# Redesigning a minibinder against ribosomal protein uL23

The target is large ribosomal subunit protein uL23 from Spirochaetota.

Target sequence: MKLEYHNIIYKPAFNEKSTNLQGQNKYTFYIHQDANKKMVAEAVSNLFNVKVINVNIVNLPRKAKQRDRFHPGFTNFRKKAIVTIAKGQQIKELIVE

Starting minibinder: SDEYIDMMLSMIFTMLIHLMKQIRELKEEEKKEEKKDLKKTRKRLKKRNKEIMKKADDVEEDYDEMSKENKKLLRLIMKKLKEARKILNQ

Folding the sequences together gives this model.
Amino acid sequence: MKLEYHNIIYKPAFNEKSTNLQGQNKYTFYIHQDANKKMVAEAVSNLFNVKVINVNIVNLPRKAKQRDRFHPGFTNFRKKAIVTIAKGQQIKELIVE
Amino acid sequence: SDEYIDMMLSMIFTMLIHLMKQIRELKEEEKKEEKKDLKKTRKRLKKRNKEIMKKADDVEEDYDEMSKENKKLLRLIMKKLKEARKILNQ
Repeated sequence: MKLEYHNIIYKPAFNEKSTNLQGQNKYTFYIHQDANKKMVAEAVSNLFNVKVINVNIVNLPRKAKQRDRFHPGFTNFRKKAIVTIAKGQQIKELIVE
Repeated sequence: SDEYIDMMLSMIFTMLIHLMKQIRELKEEEKKEEKKDLKKTRKRLKKRNKEIMKKADDVEEDYDEMSKENKKLLRLIMKKLKEARKILNQ
């Protein structure tokens, strides 16, 4: 089954590391666990009308001990993508200021 | 809980991005001389904007329980929803 673009990209990451990467034209998203680089590139390009140069996929470790109460063994977001876009472009939808 | 809040914010963000894409498409159609159902489309998008705003308002009731990251995301969502509302109401 083919994933829809807005089912591939869950939400942006807004931690200190991801915010610093925006200065390098790199945007970090939590993504569907079945998404690959090509799917992410197509989704970001289509949703935000930007040219994607590169995608790095990062698998997040689980925190089983911390999740004993409600989510034994796993968090909801186990995959991130760091997406590099072309120079001179911005994903304006993600600019808070 | 954080897991519930994460799920709700992710859903709302996805809805917002889709709405913003549709608004961009509407503006492109308004520039053309062939304008069919643009009044209906604008009304539908206004309704969708209100629906997403309500979901965001409901999640905001849990603001104090949110992580710093999710507080930033909610702030972005609310700002973009208000901008979209302004565009649709011109």

Every structure here is computed, and each gain or loss is a prediction rather than a measurement.

## Variant 1

H18T, R24N, E69L and K79L together are predicted to weaken binding greatly. The variant cannot be placed reliably, so only the parent's contacts offer clues. Binder Glu69 hydrogen-bonds to the target's Tyr30 and Phe14 backbone, which a leucine side chain cannot do, and asparagine cannot replace the salt bridge from binder Arg24 to target Glu93.

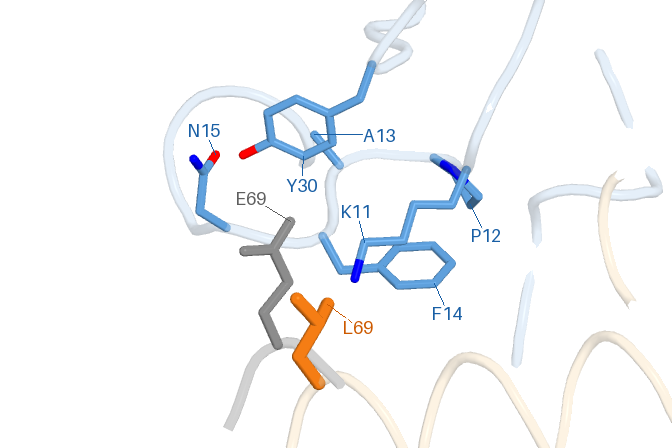
E69L near target Ala13, Phe14 and Tyr30, with the old side chain gray, the new one orange and target residues blue. In every panel, a dashed line is a polar contact in that particular model; only those that persist from model to model count as bonds in the text.

## Variant 2

With E3M, E69D and L76I, the design scores below the parent sequence. Binder position 3 trades a salt bridge to target Arg67 for contact with Phe74. The shorter Asp69 loses its hydrogen bonds to the target, and Ile76 keeps target Phe14 and Val96 but loses Leu94. Any of these losses could contribute.

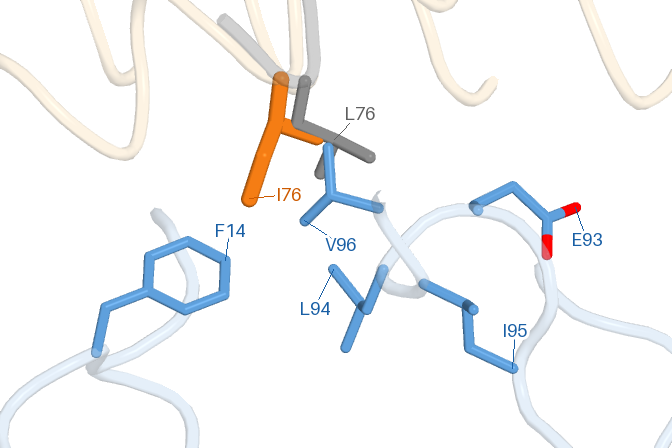
L76I beside target Phe14, Leu94 and Val96.

## Variant 3

The variant carrying E3D, F13Y and L76P is expected to be a much weaker binder, and its position on the target is uncertain. Proline probably disrupts the binder's third helix just where Leu76 meets a hydrophobic patch. Tyrosine adds a hydroxyl where binder Phe13 nestles against target Lys11, Pro12 and Leu94.

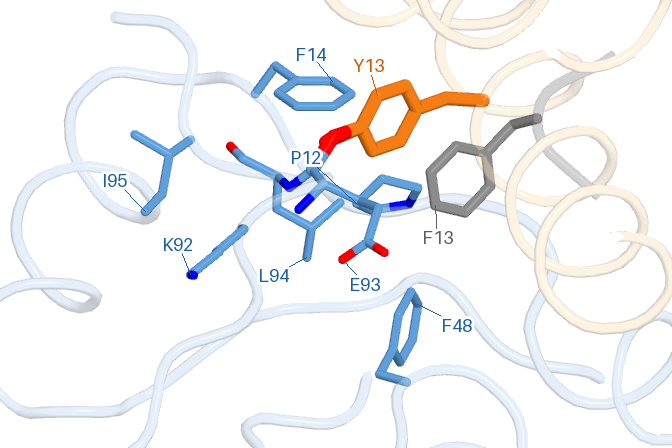
F13Y near target Pro12, Phe48 and Leu94.

## Variant 4

D6E, K21L, R24Y and K80S come out far behind in the prediction, with no dependable binding mode. In the parent, binder Asp6 pairs with target Lys11, Lys21 rests on target Asn46, and Arg24 and Lys80 flank target Glu93. Removing both positive charges beside that glutamate may be costly.

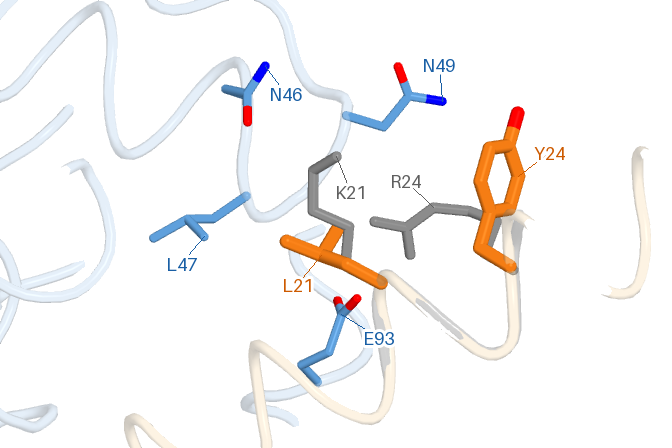
K21L and R24Y, overlaid on the parent's pose, near target Asn46, Leu47 and Glu93.

## Variant 5

Combining E3P, R24K and L73K is predicted to weaken binding sharply, and no arrangement is trustworthy. Binder Leu73 lies against target Lys11, Pro12 and Phe14, so a lysine there would put charge on a largely nonpolar surface, next to another lysine. Binder Lys24 keeps its charge but has fewer hydrogen-bond donors than arginine.

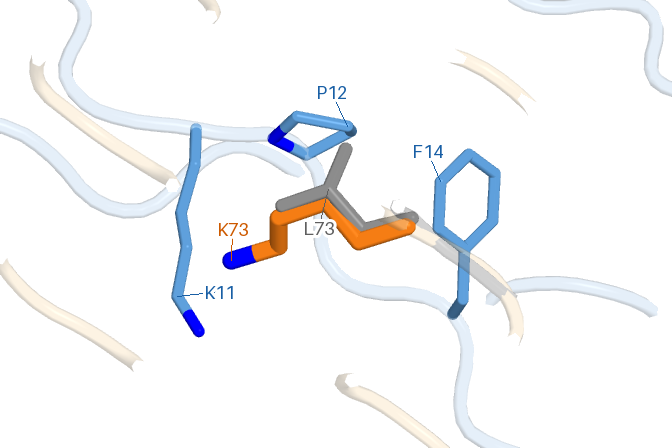
L73K, overlaid on the parent's pose, near target Lys11, Pro12 and Phe14.

## Variant 6

With E3R, S10N and F13V, the design scores far below the parent and fails to dock convincingly. Binder Arg3 would face target Arg67 with a like charge, and asparagine needs more room against target Tyr10. Valine probably leaves much of the space occupied by binder Phe13 empty.

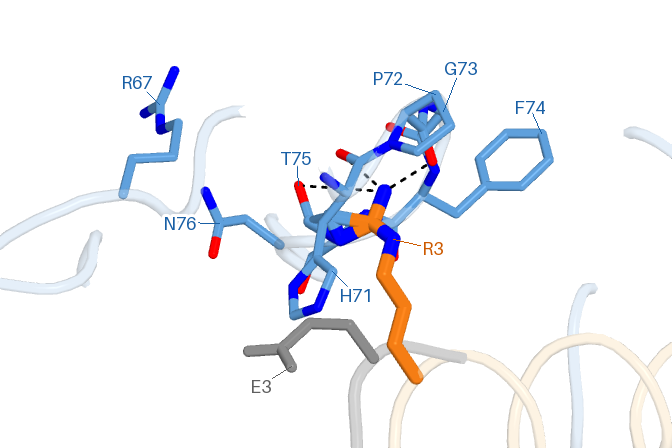
E3R near target Arg67, Phe74 and Asn76.

## Variant 7

E3D, F13L, I17L and K80L give what is expected to be a far weaker binder, without a well-defined complex. Binder positions 13 and 17 stay hydrophobic but change shape, which may spoil the fit against target Pro12, Leu47 and Phe48. Leucine also cannot reproduce the hydrogen bond from binder Lys80 to the target's Lys92 backbone.

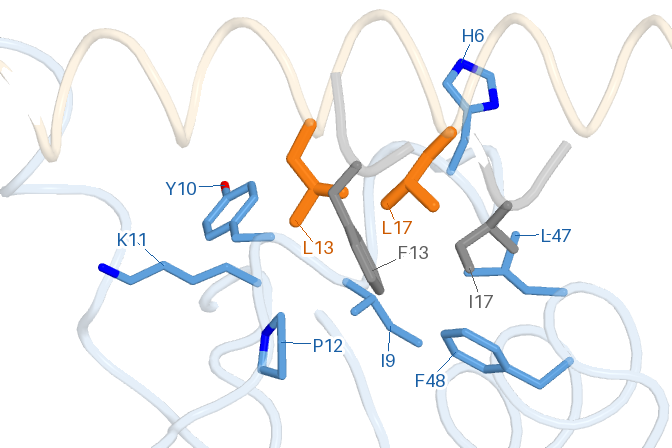
F13L and I17L near target Lys11, Pro12, Leu47 and Phe48.

## Variant 8

The set S10D, K72R, L73M and L76V falls far behind in the prediction, and its placement is unresolved. Binder Lys72, Leu73 and Leu76 all touch target Phe14, so much of that ring's surroundings changes at once. The shorter valine may underfill the site, while binder Asp10 brings charge against target Tyr10.

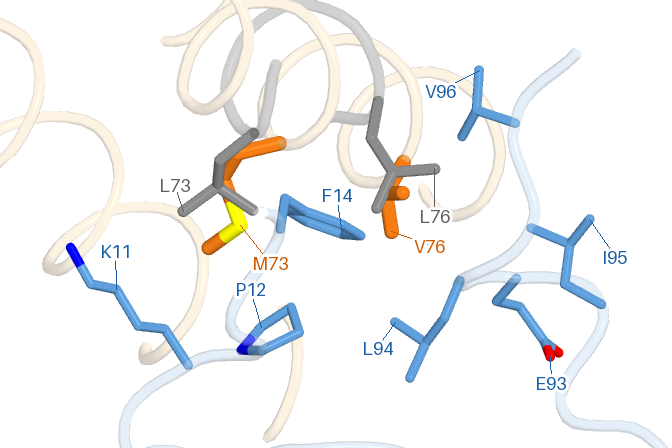
L76V and L73M near target Phe14, Leu94 and Val96.

## Variant 9

M7Q, T14S, N49L and E83R are predicted to strengthen binding, and this variant becomes the parent sequence. The contacts do not readily explain the gain. Binder Ser14 only grazes target His6, which threonine sat against, and the other substituted positions have no persistent target contact before or after. Elsewhere, binder Glu3 picks up target Asn76, and binder Asp6 settles against target Lys11.

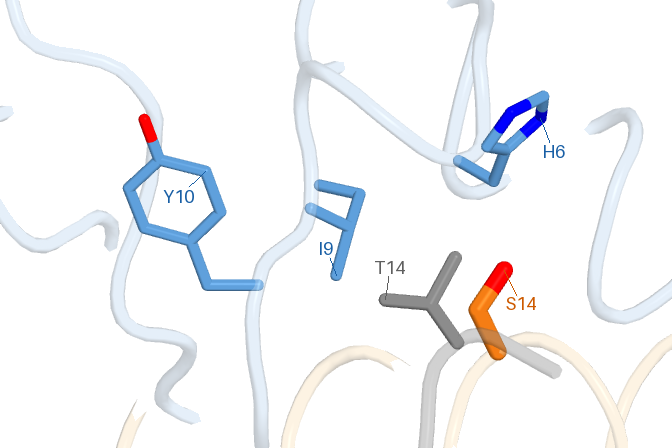
T14S beside target His6, Ile9 and Tyr10.

## Variant 10

Adding E3I, D6S, F13Y and K21R drops the score far below the new parent's and leaves the docking uncertain. Isoleucine cannot keep binder Glu3's hydrogen bond to target Asn76, and serine removes the negative charge beside target Lys11. As in variant 3, a tyrosine hydroxyl may sit poorly in the hydrophobic site of binder Phe13.

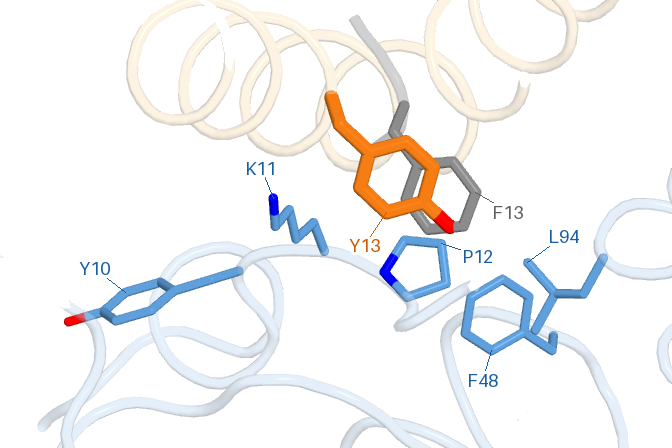
F13Y among target Lys11, Pro12, Phe48 and Leu94.

## Variant 11

S10V, I17F, R24Q and K80R are expected to make a much weaker binder, with no reliable complex to inspect. Phenylalanine may be too bulky where binder Ile17 fits against target Leu47, Phe48 and Glu93. Neutral glutamine also gives up binder Arg24's salt bridge to that glutamate.

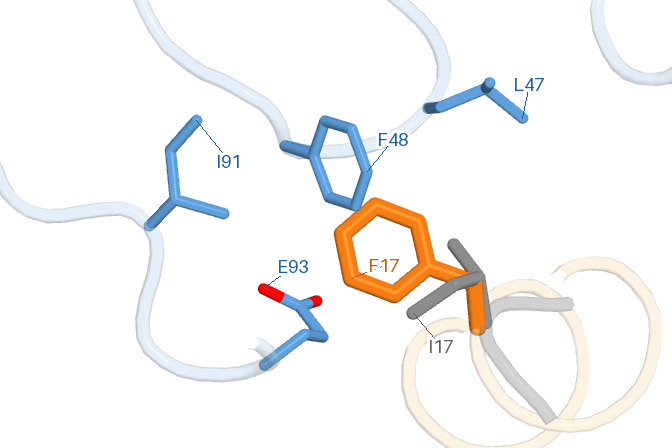
I17F, overlaid on the parent's pose, near target Leu47, Phe48 and Glu93.

## Variant 12

The prediction puts S1D, I17V and K80R far behind the parent. Binder Val17 retains target Leu47 but loses Phe48 and Glu93, and position 1 loses a marginal contact. Binder Arg80 forms a salt bridge with target Glu93, but lysine's hydrogen bonds to the target's Lys92 and Ile95 backbone disappear, as does binder Arg24's bridge. The arginines may be competing for the same glutamate.

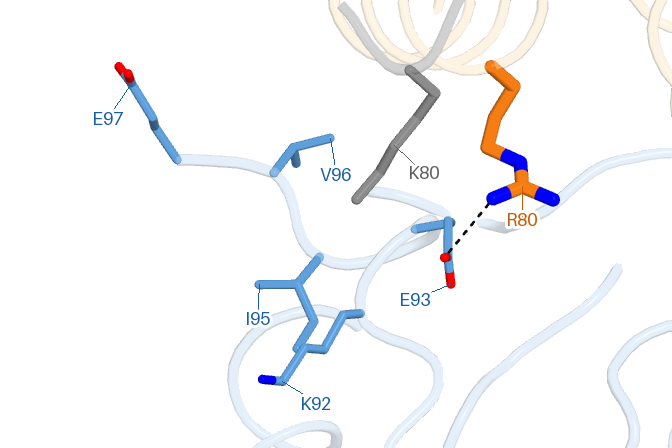
K80R near target Lys92, Glu93 and Ile95.

## Variant 13

With I17V, R24T, E69D and K72N, binding is predicted to weaken. This time binder Val17 keeps all of isoleucine's partners and Asp69 keeps its hydrogen bonds, while Asn72 adds one to the target's Phe14 backbone. Likelier costs are that binder Thr24 no longer reaches target Glu93 and binder Leu73 slips off target Phe14.

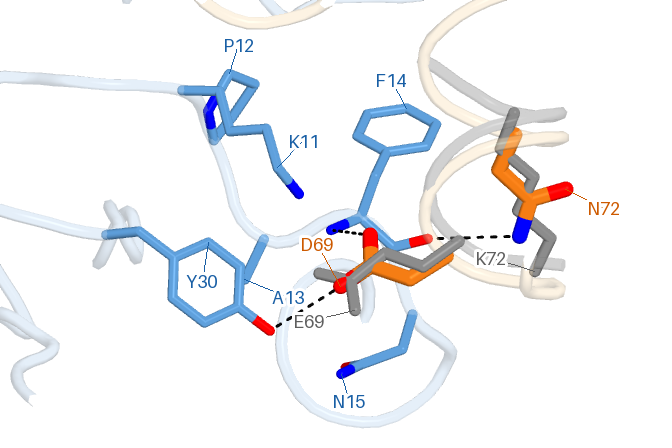
E69D and K72N near target Ala13, Phe14 and Tyr30.

## Variant 14

A variant with S10D, I17M and N70R scores far below the parent and finds no convincing position. Binder Asn70 hydrogen-bonds to target Lys11, which an arginine would probably repel. Flexible methionine may also fit target Leu47 and Phe48 less snugly than isoleucine does.

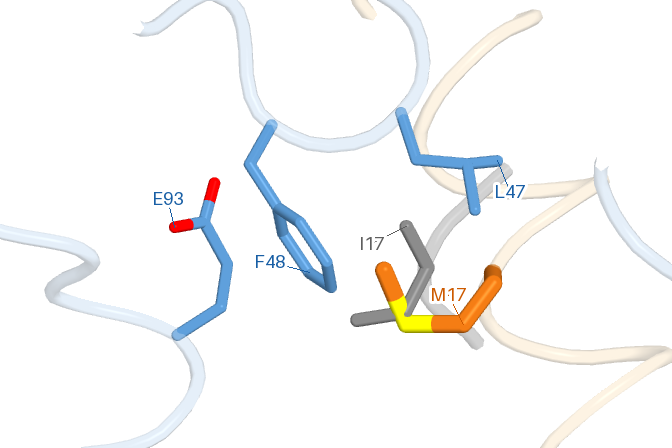
I17M beside target Leu47, Phe48 and Glu93.

## Variant 15

K79S, K80N and K86R come out ahead in the prediction and are carried into the parent sequence. Binder Ser79 keeps contact with target Val96 and adds a hydrogen bond to the Glu97 backbone. Binder Asn80 bonds to the target backbone at Glu93 instead of Lys92 and Ile95, and binder Arg86 gains a salt bridge to target Glu97.

A better match to the target's acidic C-terminal loop plausibly outweighs the contacts shed by binder Glu3, Asp6 and Glu69, though no substitution can be credited alone.

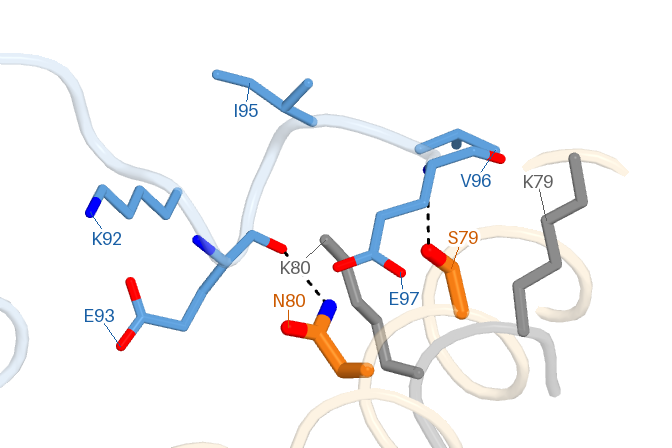
K80N and K79S along target Glu93, Val96 and Glu97.

## Variant 16

F13N, R75E, L76I and N80E are predicted to weaken binding severely, leaving the binding mode in doubt. Asparagine replaces the binder's aromatic ring against target Pro12 and Leu94 with a small polar group. The new glutamates bring negative charge toward the loop bearing target Glu93 and Glu97, and binder Ile76 already lost target Leu94 in variant 2.

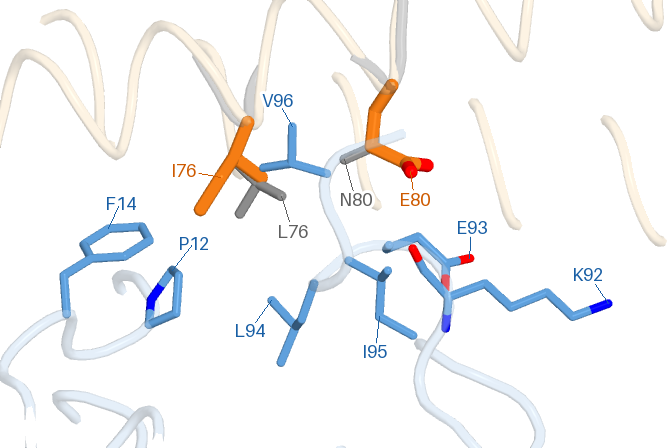
L76I and N80E, overlaid on the parent's pose, near target Phe14, Glu93, Leu94 and Val96.

## Variant 17

M15R, H18Y, K72R and R75A yield what is expected to be a stronger binder, which becomes the parent sequence. Binder Tyr18 leans on target His6, where histidine had no lasting contact. Binder Arg72 preserves lysine's interactions with target Phe14 and adds a hydrogen bond to Thr19. Binder Ala75 only brushes target Val96, and position 15 remains out of contact.

Binder Ser14 also now hydrogen-bonds to the target backbone at Ile9 and Tyr10. The gain may be shared among these contacts; K72R was also present in variant 8, so it is no guarantee by itself.

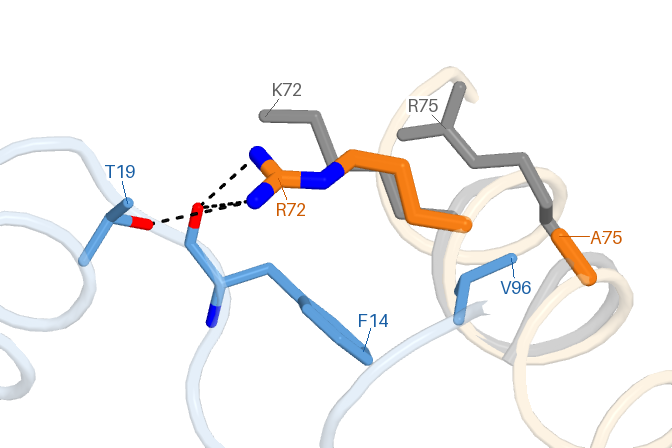
K72R and R75A near target Phe14, Thr19 and Val96.

## Variant 18

With D6N, S14K, I17L and R72K, the design scores far below the parent. Binder Asn6 loses the salt bridge to target Lys11 and the contact with Phe77. Binder Lys14 rests on target Tyr10 without serine's backbone hydrogen bonds, Leu17 loses target Leu47, and Lys72 loses target Thr19. Several of these look conservative, yet each removes a specific interaction.

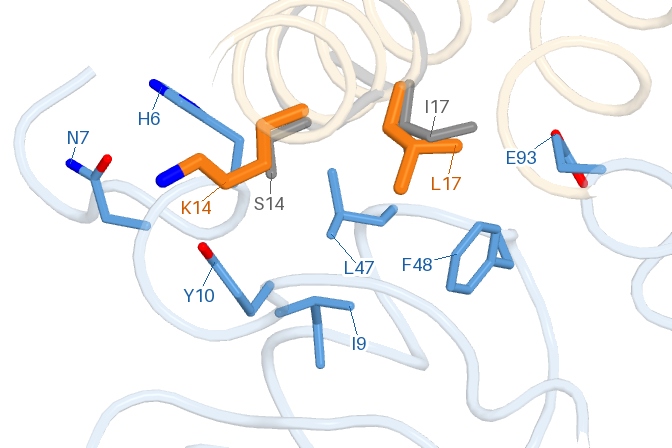
I17L and S14K near target Ile9, Tyr10, Leu47 and Phe48.

## The final design and the target's preferences

The best design is variant 17, which also carries the substitutions of variants 9 and 15. It is predicted to bind much more strongly than the starting design, with a confidently modelled interface.

Final sequence: SDEYIDQMLSMIFSRLIYLMKQIRELKEEEKKEEKKDLKKTRKRLKKRLKEIMKKADDVEEDYDEMSKENKRLLALIMSNLKRARRILNQ

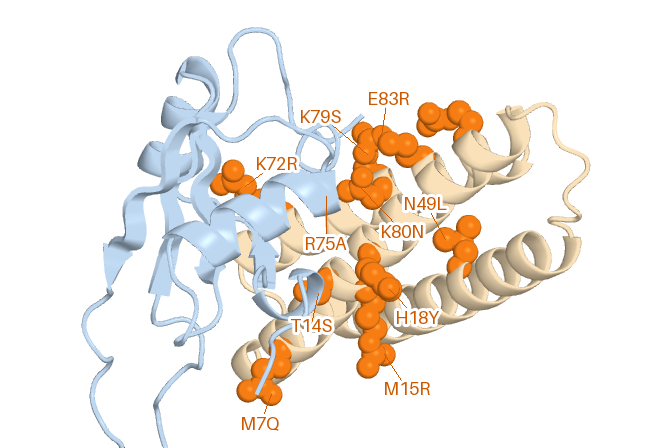
The final complex, with the target pale blue, the binder pale orange and side chains that differ from the start as orange spheres.

The predictions favor keeping a closely fitted hydrophobic core on the binder's first and third helices: Phe13 against target Pro12 and Leu94, Ile17 against target Leu47 and Phe48, and Leu73 and Leu76 around target Phe14. Every variant that alters one of these falls behind, even with a similar side chain, although each also carries other substitutions.

Around that core, the favored binder has an acid at position 6 for target Lys11, a small hydrogen-bonding serine at 14, an aromatic ring at 18 for target His6, and arginine at 72 to reach target Thr19. The target's acidic C-terminal loop appears to suit short polar residues, binder Ser79 and Asn80, along its backbone, with longer arginines supplying charge. Binder Arg24 pairs with target Glu93, and Arg83 and Arg86 pair with target Glu97. Binder Arg83, initially out of contact, also bonds to the target's Lys92 and Ile95 backbone in the final model.

The predictions argue against reshaping the core or making it polar, putting proline within the helices, giving up binder Arg24, and placing positive charge beside target Lys11 or negative charge beside target Glu93 and Glu97.